A binder at this site had to cover exposed nonpolar side chains while replacing the water that normally surrounds the polar groups beside them. The site, a patch of loops, strands and helix ends, lies on a ribosomal protein eL8/eL30/eS12/Gadd45 domain-containing protein.

Target sequence: MSKILEKSLKDAHKENQLTMGTKQVLNSIKNSKLIVLSQSVNKEIIEKIESDAKKEKVPLVNFQGTSVALGRLCGLQFRISTISFTSITDANIKSILKDTEAEKKND

The starting design was a helical minibinder of 64 residues: GDEEKEALVEKVFEEMPHPIDEDIAWKMLQKLRKEAKKRGYSKEEVYRVIEIGVEKLGEYFANQ

All structures and binding effects described here were predicted by computation, and none was measured in an experiment. In each round a script mutated the best design so far, called the reference. Mutated residues always belong to the binder.

## Round 1: Leu57

Leu57 to Asn ranked worse than the starting design. The leucine, in helix 3, had rested against target Phe78, and the mutant could not be placed on the target with confidence. A polar amide was probably a poor partner for the aromatic ring.

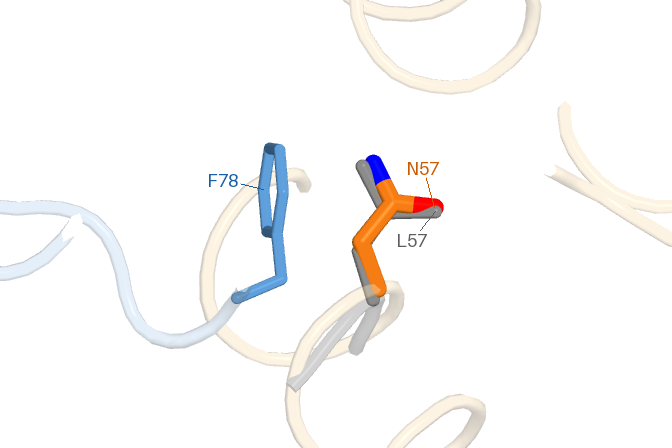
Leu57 to Asn beside target Phe78, with the old side chain gray, the new one orange and the target blue. These views use one predicted model apiece and draw its polar contacts as dashes; a bond that most other predictions lack is treated as absent in the text.

## Round 2: Asp23, Ala25, Trp26 and Gly58

Asp23 to Tyr, Ala25 to Val, Trp26 to Tyr and Gly58 to Gln together scored far below the reference. In helix 2, Asp23 had hydrogen-bonded to the target backbone at Thr22 and Lys23, while Trp26 had covered target residues Leu18 to Met20. No reliable complex emerged. Added bulk at positions 25 and 58, both near target Phe78, may also have contributed.

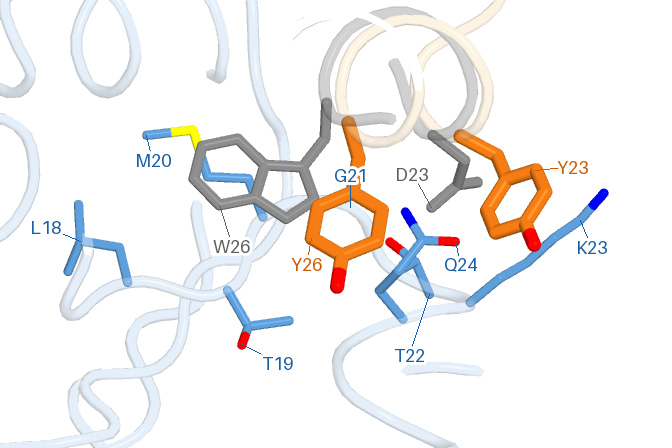
Trp26 to Tyr and Asp23 to Tyr, laid onto the reference pose along target residues Leu18 through Gln24.

## Round 3: Glu22, Asp23, Val54 and Gly58

Combining Glu22 to Phe, Asp23 to Glu, Val54 to Ser and Gly58 to Tyr was predicted to be strongly deleterious. Glu22, in helix 2, had hydrogen-bonded to target Thr22 and Ser81, which a phenyl ring cannot do. Val54, in helix 3, had leaned on target Leu76 and Gln77. The mutant's placement was uncertain, and no single cause could be assigned.

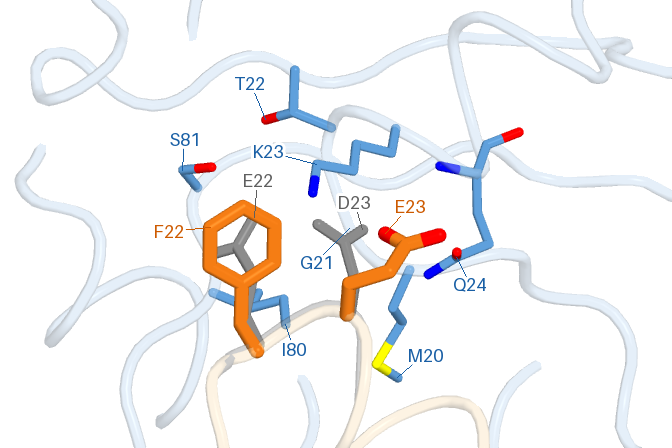
Glu22 to Phe and Asp23 to Glu, overlaid on the reference pose near target Thr22, Lys23 and Ser81.

## Round 4: Asp23

Asp23 to Leu, made alone, ranked far worse and gave no dependable pose. The aspartate had engaged the target backbone at Thr22 and Lys23, where a helix begins. Helix starts expose NH groups that suit a carboxylate, so the similarly sized but nonpolar leucine probably left them unsatisfied.

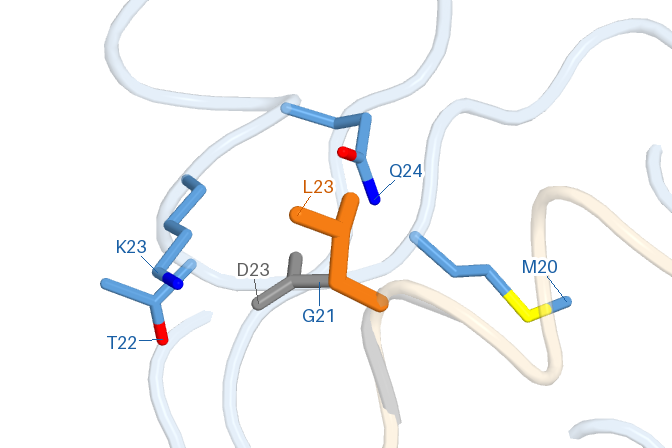
Asp23 to Leu, superimposed on the reference pose beside target residues Met20 through Gln24.

## Round 5: Glu22

Glu22 to Ser was expected to hurt greatly. Glutamate had bridged target Thr22 and Ser81, bonding to the backbone and side chain of each, and without it the model found no convincing arrangement. Serine can form hydrogen bonds too, but it is uncharged and was presumably too short for this bridge.

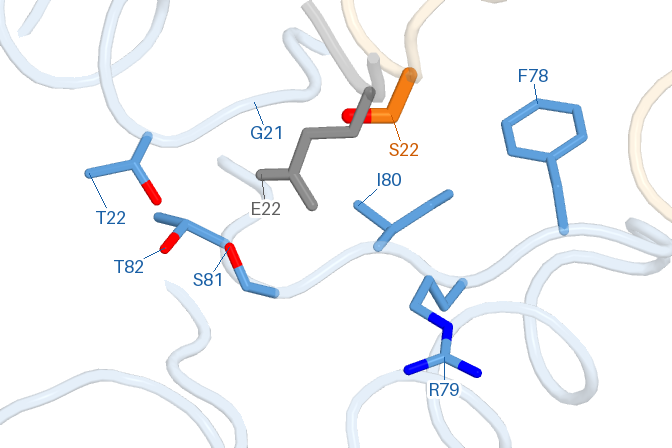
Glu22 to Ser near target Thr22, Ile80 and Ser81.

## Round 6: Trp26

Trp26 to Tyr ranked better and became the reference. Tryptophan had lain across the target strand at Leu18, Thr19 and Met20. Tyrosine still covered the last two, reached target Gln24 and hydrogen-bonded to the Leu18 backbone, although binder Asp23 lost its hydrogen bonds to Gln24. A smaller ring with a hydroxyl may have fitted this strand better. The loss in round 2 had concealed a useful mutation.

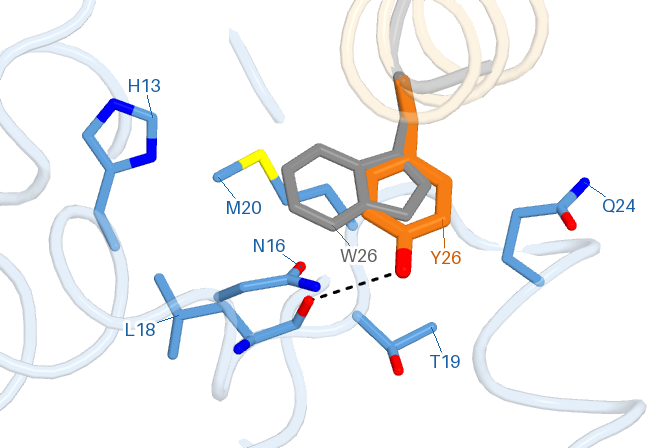
Trp26 to Tyr against target Leu18, Thr19, Met20 and Gln24.

## Round 7: Tyr26, Arg33, Tyr47 and Val54

Tyr26 to Met, Arg33 to Asn, Tyr47 to Asp and Val54 to Thr scored far below the new reference. Arg33, in helix 2, had reached target Asn16 and the His13 backbone, and Tyr47, in helix 3, had lain against target Lys14. Shortening both, removing the ring at 26 and adding polarity at 54 could each have mattered, but there was no trustworthy complex to examine.

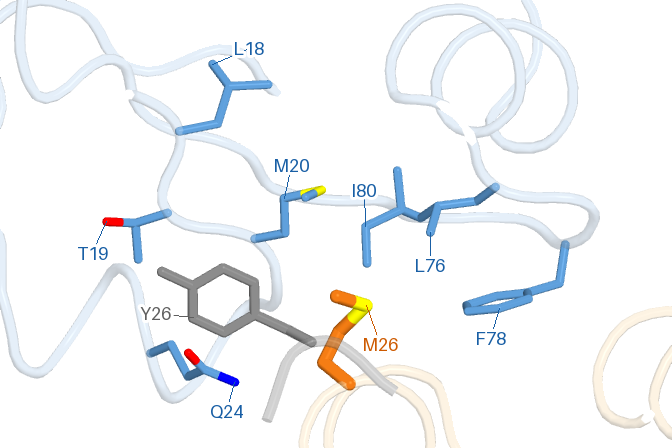
Tyr26 to Met near target Leu18, Thr19, Met20 and Gln24.

## Round 8: Asp2, Glu3, Tyr26 and Tyr47

With Asp2 to Glu, Glu3 to Lys, Tyr26 to Trp and Tyr47 to Asp, the design ranked worse. Positions 2 and 3, in helix 1, had no lasting target contact before or after. Tryptophan kept the packing but lacked the bond to the target Leu18 backbone, and Asp47 only grazed target Lys14. The result agreed with round 6, though the effects were not separated.

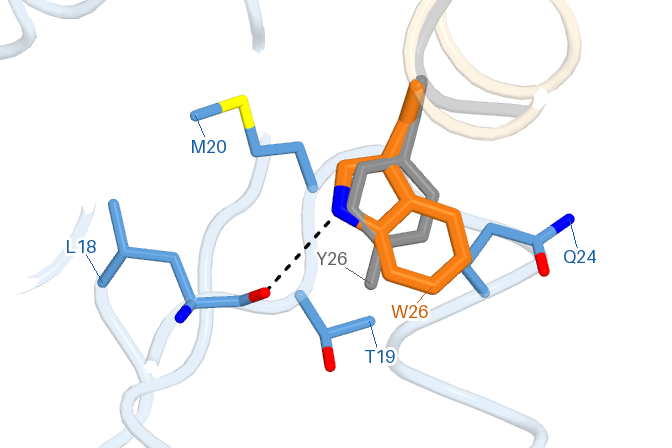
Tyr26 to Trp beside target Leu18, Thr19, Met20 and Gln24.

## Round 9: Lys27

Lys27 to Glu was predicted to be beneficial and was carried forward. The lysine, in helix 2, had hardly reached target Gln24. Glutamate hydrogen-bonded to it, and the backbone of binder Asp23 regained its own bond to that residue. A carboxylate able to accept a bond from the glutamine amide plausibly explained the gain.

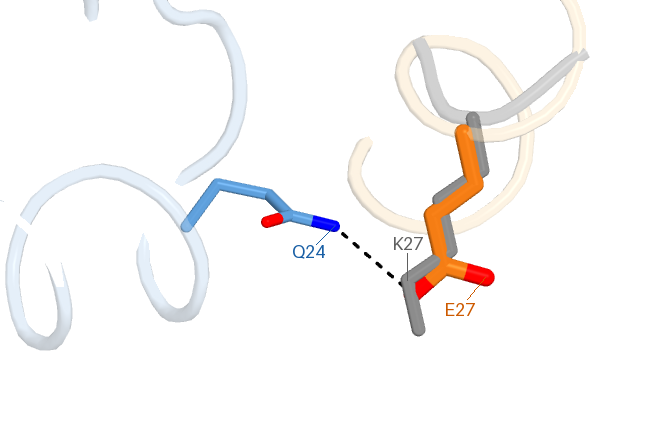
Lys27 to Glu next to target Gln24.

## Round 10: Ala25, Tyr26, Val54 and Phe61

Ala25 to Ser, Tyr26 to Trp, Val54 to Ala and Phe61 to Met together ranked far worse. Ser25 and Met61 stayed against target Phe78, now joined by binder Leu29. Trp26 exchanged contact with target Gln24 for His13, and Ala54 only brushed target Leu76 and Gln77, where valine had fitted closely. Looser packing, the return of tryptophan and a hydroxyl beside Phe78 were all possible causes.

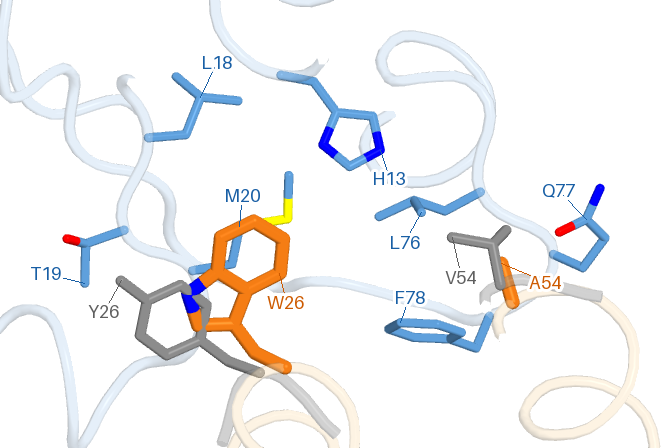
Tyr26 to Trp and Val54 to Ala with target His13, Thr19, Met20, Leu76 and Gln77.

## Round 11: Asp23

Asp23 to Glu scored below the reference. Glutamate still bonded to the target backbone at Thr22 and Lys23, but at Gln24 its side chain switched from backbone to side chain. Binder Glu22 also lost its bond to the target Thr22 side chain. Since the charge was unchanged, the extra methylene probably disturbed a closely fitted network.

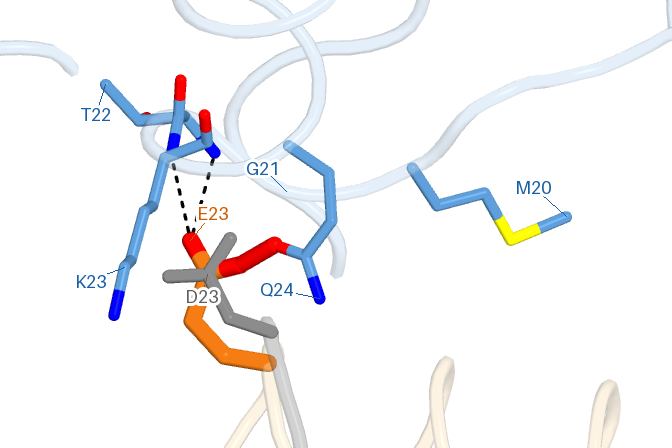
Asp23 to Glu facing target residues Met20 through Gln24.

## Round 12: Tyr47

Tyr47 to Arg was predicted to be neutral and was not kept. Arginine preserved the packing against target Lys14 and added a salt bridge to target Glu15, already a partner of binder Lys43. Surface ion pairs compete with water, which may be why this one brought no advantage.

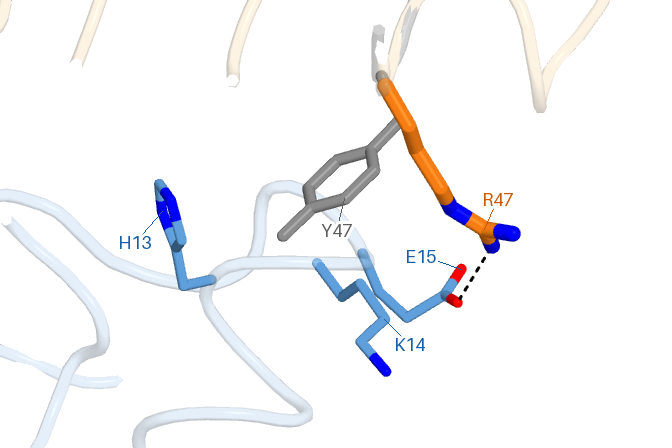
Tyr47 to Arg near target His13, Lys14 and Glu15.

## Round 13: Phe13, Tyr47, Phe61 and Asn63

Phe13 to Leu, Tyr47 to His, Phe61 to Met and Asn63 to Gln scored above the reference, and all four were retained. His47 stayed against target Lys14 and added a hydrogen bond to its backbone. Met61 took over the contact with target Phe78, while binder positions 13 and 63 had no persistent target contact. The new bond was a plausible source of the gain, but histidine was never tested alone.

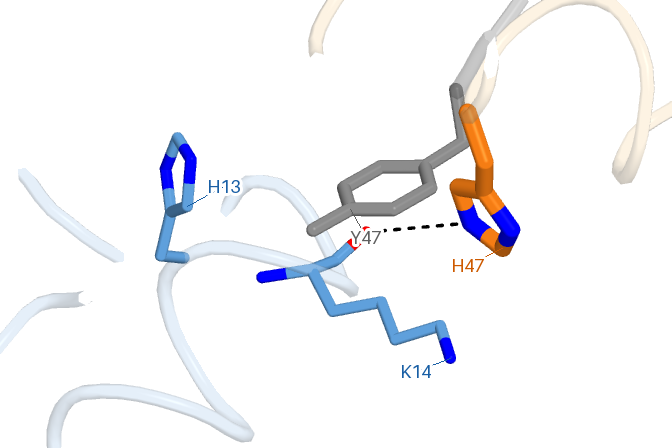
Tyr47 to His beside target His13 and Lys14.

## Round 14: Ala25, Glu27, Gln30 and Leu57

The set Ala25 to Gly, Glu27 to Arg, Gln30 to Met and Leu57 to Gln was expected to hurt severely, and its binding mode was unresolved. Glu27 and Gln30 had hydrogen-bonded to target Gln24 and Asn16 respectively, and Ala25 and Leu57 had flanked target Phe78. Both kinds of contact probably suffered, and glycine may also have weakened helix 2.

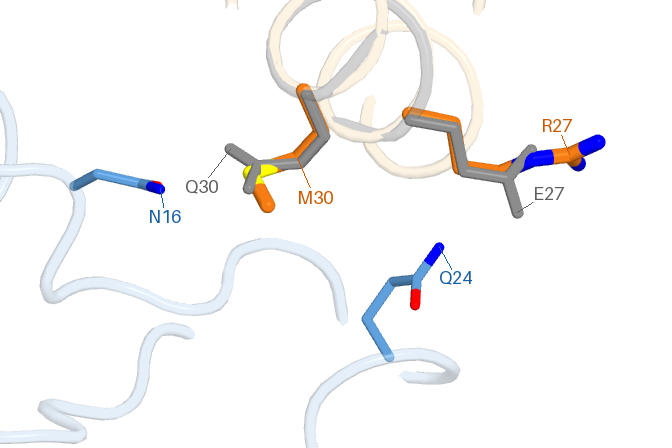
Gln30 to Met and Glu27 to Arg, laid onto the reference pose near target Asn16 and Gln24.

## Round 15: Asp2

Asp2 to Glu ranked about level with the reference, which stayed in place. Neither acid made a stable target contact from helix 1. The bond from binder Tyr26 to the target Leu18 backbone disappeared without evident cost, suggesting that it was marginal.

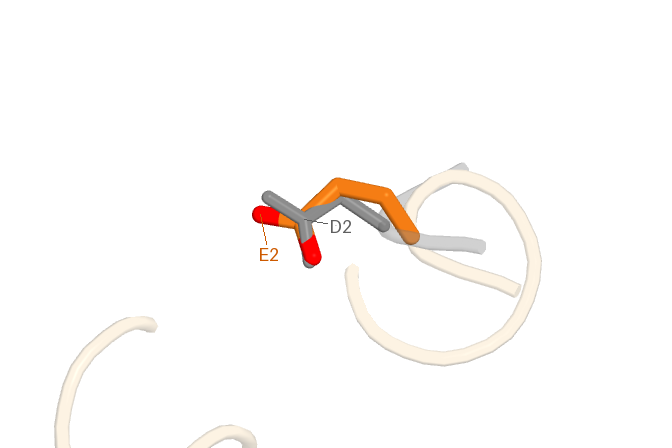
Asp2 to Glu, with no target residue close enough to draw.

## Round 16: Glu22, Lys43, Glu55 and Gly58

Glu22 to Ala, Lys43 to Arg, Glu55 to Asp and Gly58 to Ser were jointly predicted to be highly deleterious. Ala22 met target Ile80 but lost the bridge between Thr22 and Ser81. In helix 3, Arg43 did not keep the salt bridge to target Glu15, and Ser58 touched target Gln77 as binder positions 54 and 55 let go of it. Binder Tyr26 also lost its bond to target Leu18. Round 5 made position 22 a likely contributor.

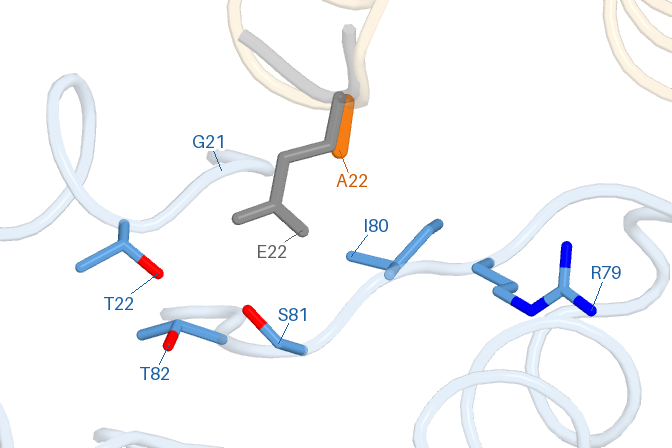
Glu22 to Ala near target Thr22, Ile80 and Ser81.

## Round 17: Asp23, Glu27, His47 and Gly58

A variant carrying Asp23 to Thr, Glu27 to Tyr, His47 to Gln and Gly58 to Thr ranked far worse. It replaced side chains that had bonded to target Thr22, Lys23, Gln24 and Lys14, and it could not be positioned reliably. Losing Asp23 was probably part of the cause, given rounds 4 and 11.

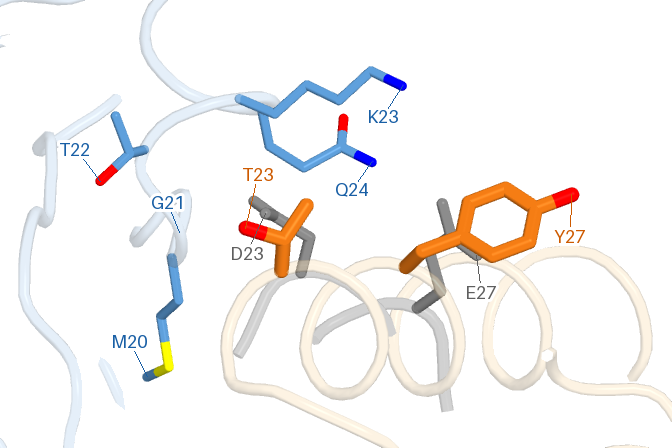
Asp23 to Thr and Glu27 to Tyr beside target residues Met20 through Gln24.

## Round 18: Lys38

Lys38 to Ala was expected to make little difference and was not adopted. This helix 2 position had no consistent target contact with either side chain. As in round 15, binder Tyr26 lost its bond to the target Leu18 backbone with no apparent penalty.

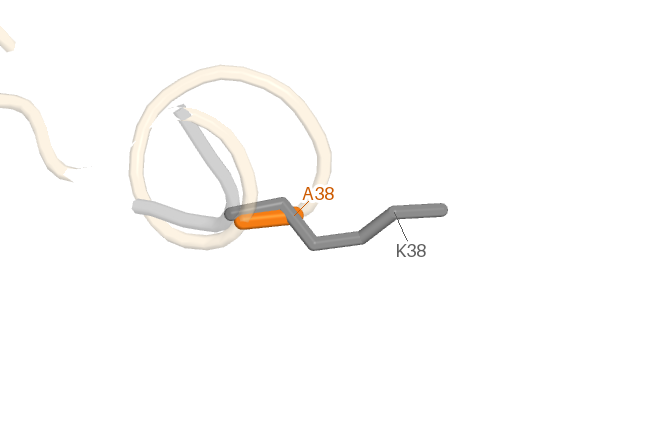
Lys38 to Ala, with no target residue near enough to show.

## The resulting design

The best design came from round 13. It ranked far better than the start and had a confidently predicted interface. It carried Phe13 to Leu, Trp26 to Tyr, Lys27 to Glu, Tyr47 to His, Phe61 to Met and Asn63 to Gln.

Final sequence: GDEEKEALVEKVLEEMPHPIDEDIAYEMLQKLRKEAKKRGYSKEEVHRVIEIGVEKLGEYMAQQ

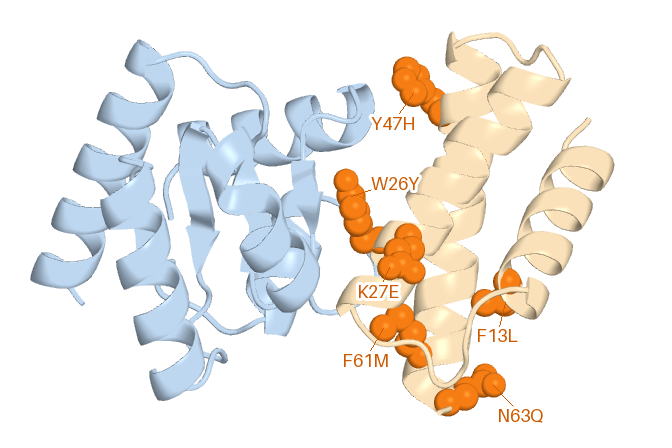
The final complex, with the target pale blue, the binder pale orange and side chains that differ from the start as orange spheres.

## What the target asked of a binder

The predictions most clearly favored an acidic pair at the start of the target helix: binder Glu22 bridging target Thr22 and Ser81, and binder Asp23 facing the backbone of Thr22 through Gln24. Every variant that altered either ranked worse, even when the charge was conserved. Nearby, they preferred Glu over Lys at binder position 27 and Tyr over Trp at 26, although tyrosine's intermittent backbone bond may not fully explain its advantage.

Around target Leu76 through Phe78, the favored designs kept nonpolar side chains on the binder: Ala25, Val54, Leu57 and either Phe or Met at 61. Against target His13 through Asn16 they placed Gln30, Arg33, Lys43 and a residue at 47 that packed against Lys14, with histidine in the best design. The evidence for these two regions came mostly from combined mutations and was less certain.

The predictions argued against removing or resizing the acidic pair and against a polar residue at binder position 57. More tentatively, they disfavored shrinking Val54 or enlarging Gly58, neither of which was tested alone.